# Side-chain swaps in a nanobody against a Crp/Fnr family regulator

The target is a Crp/Fnr family transcriptional regulator from Chitinophagaceae.

Target sequence: MNNDKDYIKTLLSEHFPFFDNTVKDFICEHGIAEEIKAGTLILRSGKHLKYITLVADGEMKVYREGEDEGEIFLYYLEPGNACAFSLVCASKREISKVMIKAQKDSTIILVPVQAMETLMRSNKSWYRFVVETYRYRFDDLLSAFDSVVFKKLDERLEEYLQTQWQKNDGRPLELTHQQIADDLHSTREVISRLLKKMEQKGMLTIQRNAITMH

Starting nanobody, numbered sequentially along the chain: AVQLQASGGGFVQPGGSLRLSCAASGFTFSLYVMGWFRQAPGKEREFVSAINSDGDTTYYADSVKGRFTISRDNSKNTVYLQMNSLRAEDTATYYCARIHVALVDDLDSLGVVSVWGQGTQVTVSS

All structures and changes in binding described here are computed predictions, unconfirmed by measurement.

## F27L

With the starting nanobody as the template, the CDR1 swap F27L lowers predicted affinity. The phenylalanine only grazes target D4, yet the leucine variant cannot be placed reliably on the target. So light a contact does not explain the loss, although the ring may help support the loop. F27 stays.

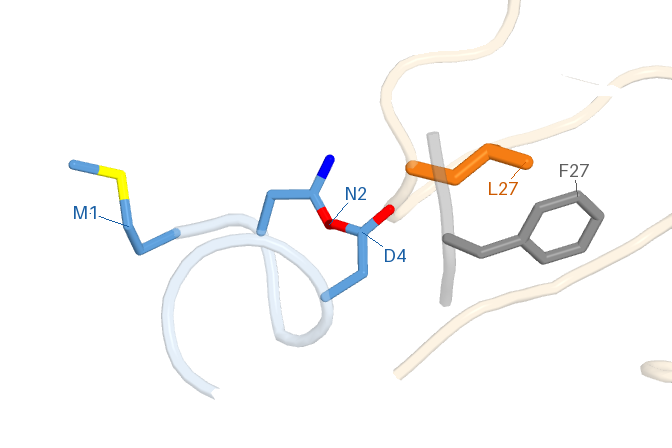
F27L beside target M1, N2 and D4, with the old side chain gray, the new one orange and target residues blue. These views use one predicted model apiece and draw its polar contacts as dashes; the text goes by what most predictions agree on, which may be fewer bonds.

## L31Y

L31Y, also in CDR1, makes the nanobody far less likely to bind, by the model. Leucine rests against I32, a hydrophobic residue on a target strand, whereas tyrosine leaves the complex without a dependable structure. The larger ring may not fit in the space available. The template keeps L31.

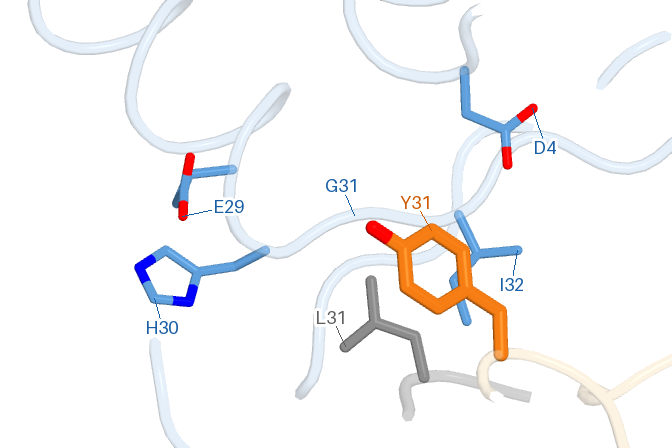
L31Y shown with target D4, E29, H30, G31 and I32.

## Y32R

Predicted affinity is higher with the CDR1 swap Y32R. Tyrosine simply lies against target I32. Arginine preserves that contact while adding salt bridges to target D4 and E34 and a hydrogen bond to the backbone of target A33. Elsewhere, binder D106 gains a salt bridge to target R44.

Arginine seems to suit this mixed surface because its hydrocarbon stem can cover the isoleucine while its positive tip reaches the acids. This variant becomes the template.

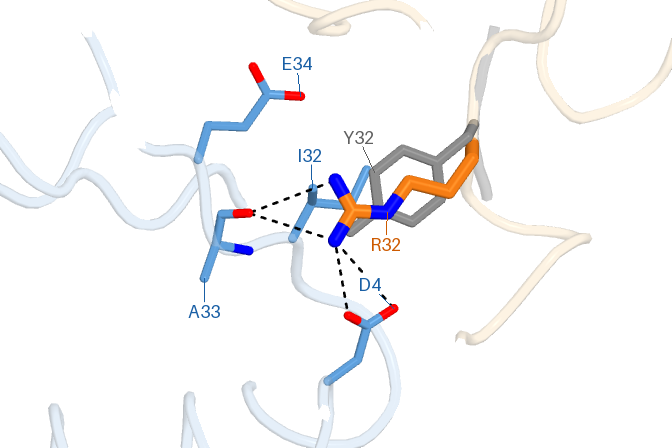
Y32R among target D4, I32, A33 and E34.

## H100L

In CDR3, H100L raises predicted affinity. Histidine hydrogen-bonds to target E34 and touches both it and target I36, while leucine keeps only the packing against E34. However, neighboring binder A102 gains a backbone hydrogen bond to target E34 and a contact with target I42.

Giving up a side-chain hydrogen bond may thus pay off when the adjoining loop settles better. L100 joins R32 in the template.

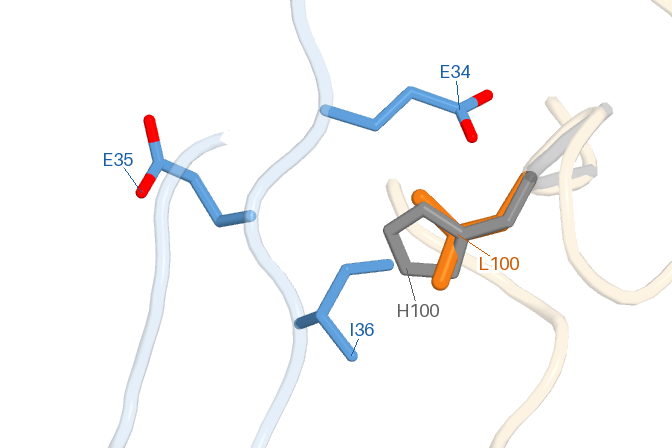
H100L next to target E34, E35 and I36.

## A102Y

The CDR3 variant A102Y has much lower predicted affinity. Alanine touches target I42 and bonds through its backbone to target E34. Tyrosine loses that bond but reaches target I42, Y51 and L110, and hydrogen-bonds to target T53 and the Y51 backbone.

Meanwhile, binder V101, L103 and D105 lose their contacts with target L110, I42 and K47, respectively. The ring apparently makes room for itself by displacing its neighbors, so a well-connected side chain can still harm the interface. A102 stays.

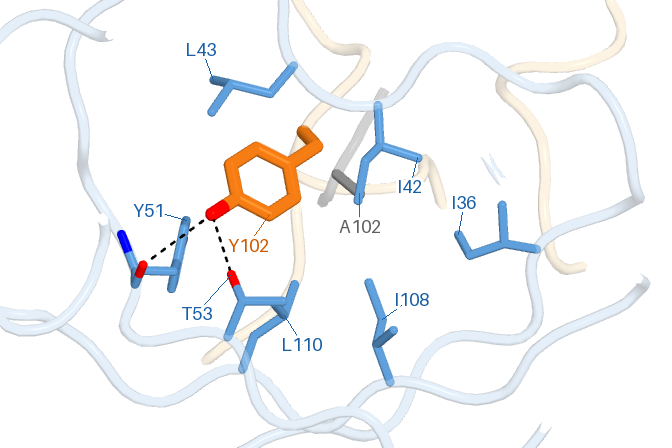
A102Y surrounded by target residues including I42, Y51, T53 and L110.

## V101L

By the model, the CDR3 variant V101L is less likely to bind. Both residues nestle against target I32, Y51 and L110 and make a backbone hydrogen bond to target E34, so the contacts do not explain the difference. Valine's compact shape may simply fit better, and the template retains it.

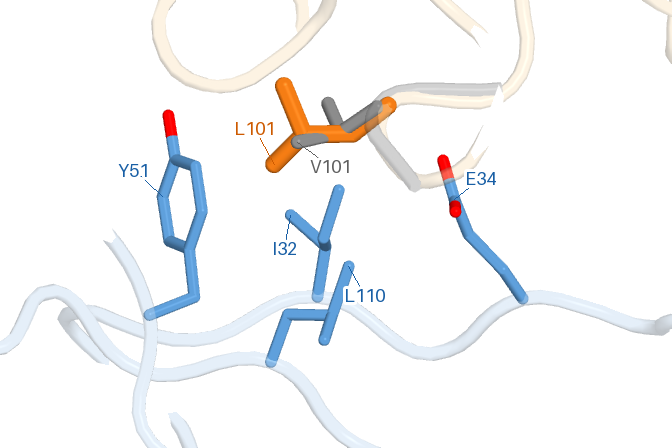
V101L facing target I32, E34, Y51 and L110.

## R32L

Predicted affinity falls sharply with R32L in CDR1. Arginine pairs with target D4 and E34, covers target I32 and bonds to the backbone of target A33. No trustworthy complex emerges with leucine, probably because a hydrocarbon cannot replace those polar links. R32 remains.

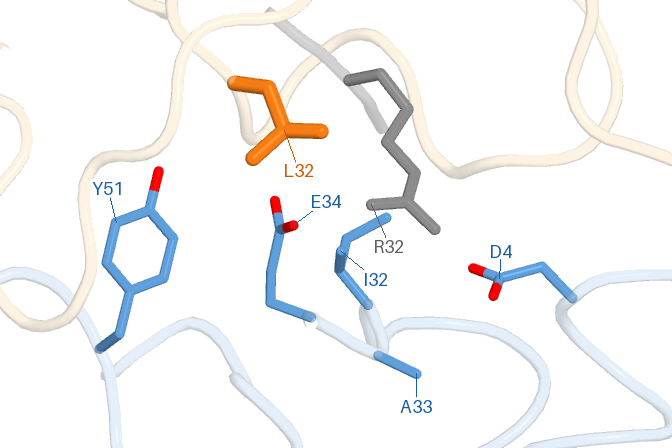
R32L with target D4, I32, A33, E34 and Y51.

## N52E

The CDR2 swap N52E makes binding more likely, by the model. Asparagine has no consistent partner on the target, whereas glutamate forms a salt bridge with K50 in a target loop. Added reach and a negative charge appear to bring this position into the interface. E52 is carried forward with R32 and L100.

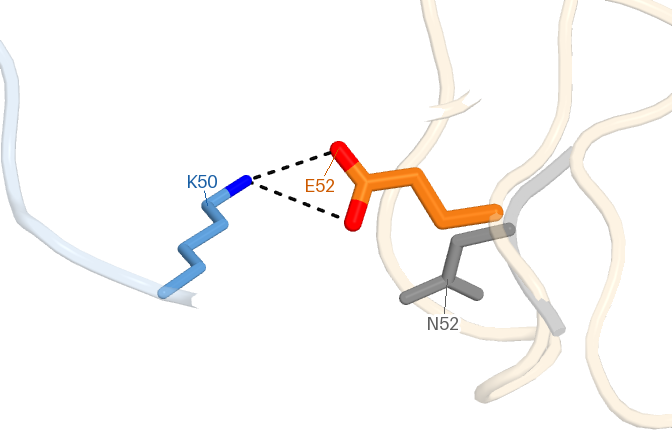
N52E opposite target K50.

## L100Y

L100Y gives lower predicted affinity than the template. Leucine at this CDR3 position leans on target E34. Tyrosine does too, and it also touches target I36 and hydrogen-bonds to the backbone of target E35. These additions do not account for the decline, though histidine also reaches I36 and also trails leucine, suggesting that rings fit less comfortably here. L100 is kept.

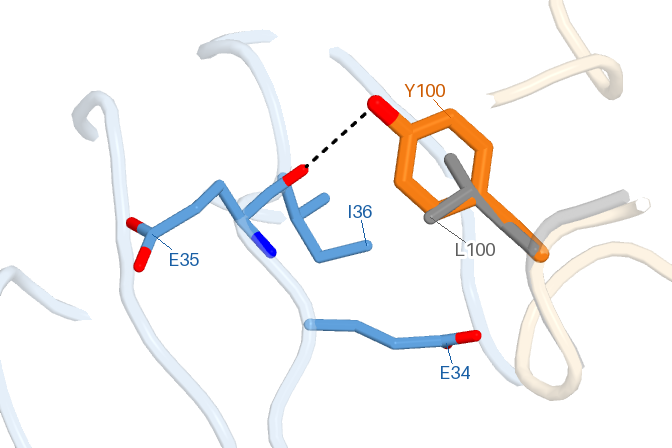
L100Y alongside target E34, E35 and I36.

## E52Q

With E52Q in CDR2, predicted affinity drops. Glutamate's salt bridge to target K50 gives way to a glancing contact. Glutamine is nearly the same size but neutral, like the original asparagine, which points to charge as the main source of glutamate's advantage. The template keeps E52.

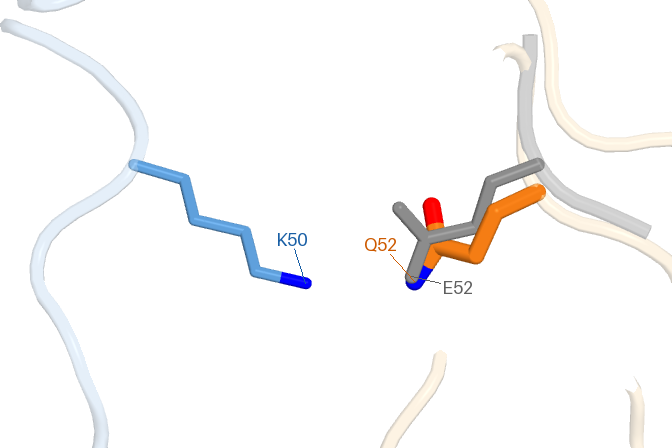
E52Q near target K50.

## A102L

A102L leaves predicted affinity about the same. Leucine keeps alanine's contact with target I42 and adds target L110, but loses the backbone hydrogen bond to target E34. Elsewhere in CDR3, binder D105 gains a salt bridge to target K47, while binder V101 parts from target L110 and binder L103 from target I42.

The gains and losses plausibly cancel, so this position appears to tolerate some extra bulk without profiting from it. The template still carries A102.

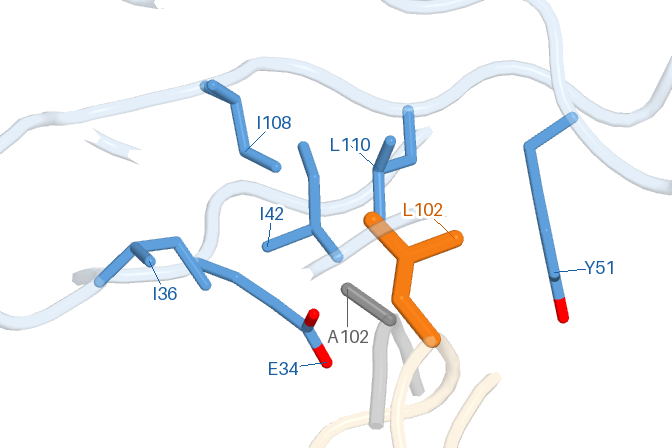
A102L among target residues including E34, I42 and L110.

## V101P

The model rates the CDR3 variant V101P far less likely to bind. Proline touches target E34, Y51 and L110, but gives up valine's contact with target I32 and its backbone hydrogen bond to E34. Binder A102 also loses its backbone bond to target E34 and its contact with target I42, although binder L100 now reaches target I36.

Proline has no backbone NH to donate and restricts the shape of the chain, which probably explains why the disruption spreads next door. V101 stays.

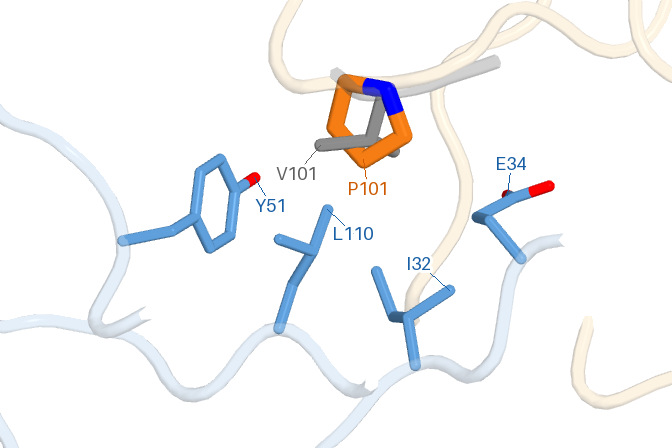
V101P beside target I32, E34, Y51 and L110.

## L31I

Predicted affinity is much lower for L31I. Leucine at this CDR1 position spans target H30 and I32, whereas isoleucine meets only I32. A new contact between binder V101 and target E34 does not make up the difference.

Because the two side chains are isomers, shape is the likely cause: branching closer to the backbone may keep isoleucine from reaching the target helix at H30. L31 is retained.

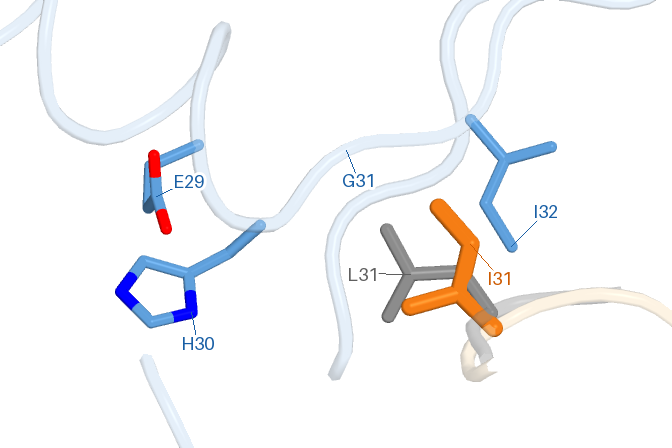
L31I against target E29, H30, G31 and I32.

## L100V

The CDR3 swap L100V lowers predicted affinity. Valine contacts target E34 as leucine does, but binder A102 loses its backbone hydrogen bond to that glutamate. The shorter, beta-branched side chain may shift the loop, so hydrophobic character alone seems insufficient. L100 remains.

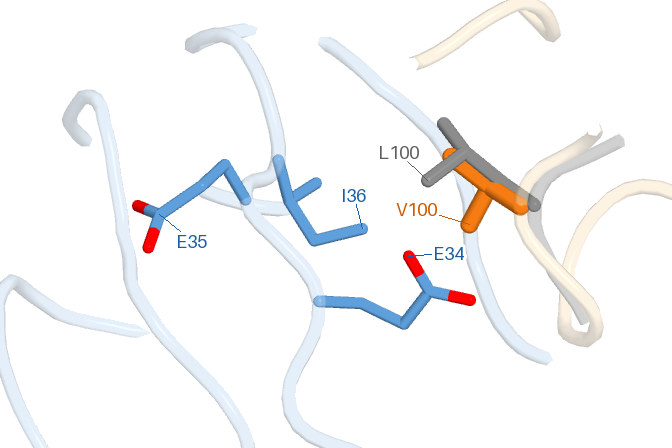
L100V with target E34, E35 and I36.

## R32F

R32F in CDR1 is much less likely to bind, by the model. Phenylalanine still covers target I32 but cannot form arginine's salt bridges with target D4 and E34. Binder T28 also loses a hydrogen bond to target N2, and binder A102 separates from target I42. Tyrosine, leucine and phenylalanine all trail arginine here, supporting the inference that positive charge matters. The template is unchanged.

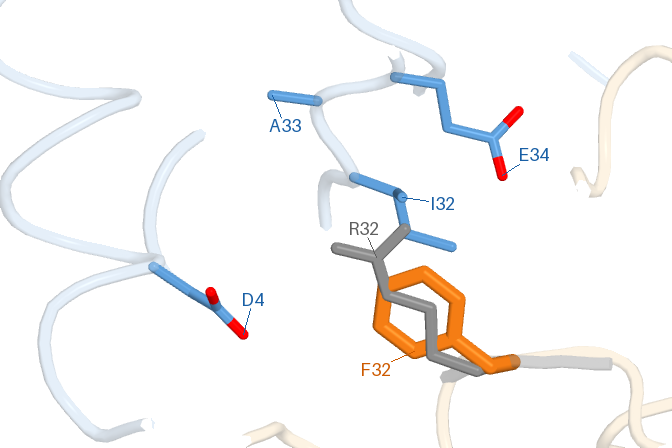
R32F near target D4, I32, A33 and E34.

## Y32R/N52E/H100L

The best variant overall is Y32R/N52E/H100L. Its predicted affinity is far higher than that of the starting nanobody, and its interface is modelled with confidence.

Final sequence: AVQLQASGGGFVQPGGSLRLSCAASGFTFSLRVMGWFRQAPGKEREFVSAIESDGDTTYYADSVKGRFTISRDNSKNTVYLQMNSLRAEDTATYYCARILVALVDDLDSLGVVSVWGQGTQVTVSS

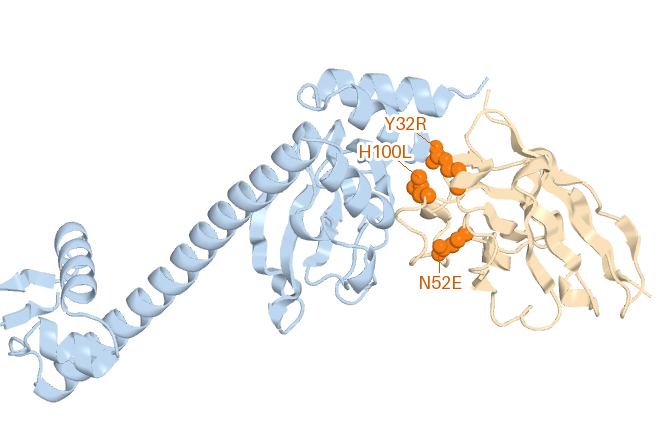
The whole final complex, with the target pale blue, the binder pale orange and the Y32R/N52E/H100L side chains as orange spheres.

The predictions favor a binder that combines close hydrophobic packing with complementary charges. Binder L31 covers target H30 and I32, binder V101 fits against target I32, Y51 and L110, and binder A102 and L103 meet target I42. Around them, arginine at binder position 32 pairs with target D4 and E34, while acidic side chains at binder positions 52 and 106 pair with target K50 and R44.

Target E34 also takes backbone hydrogen bonds from binder positions 101 and 102. For this stretch, the model prefers leucine at 100 and valine at 101, with alanine sufficient at 102 and leucine tolerated there.

The binder changes that the predictions disfavor are neutral residues at 32 or 52, proline or leucine at 101, rings or valine at 100, tyrosine at 102, tyrosine or isoleucine at 31, and leucine at 27. At the hydrophobic positions, a side chain that fits without disturbing its neighbors appears to be worth more than one that merely adds contacts.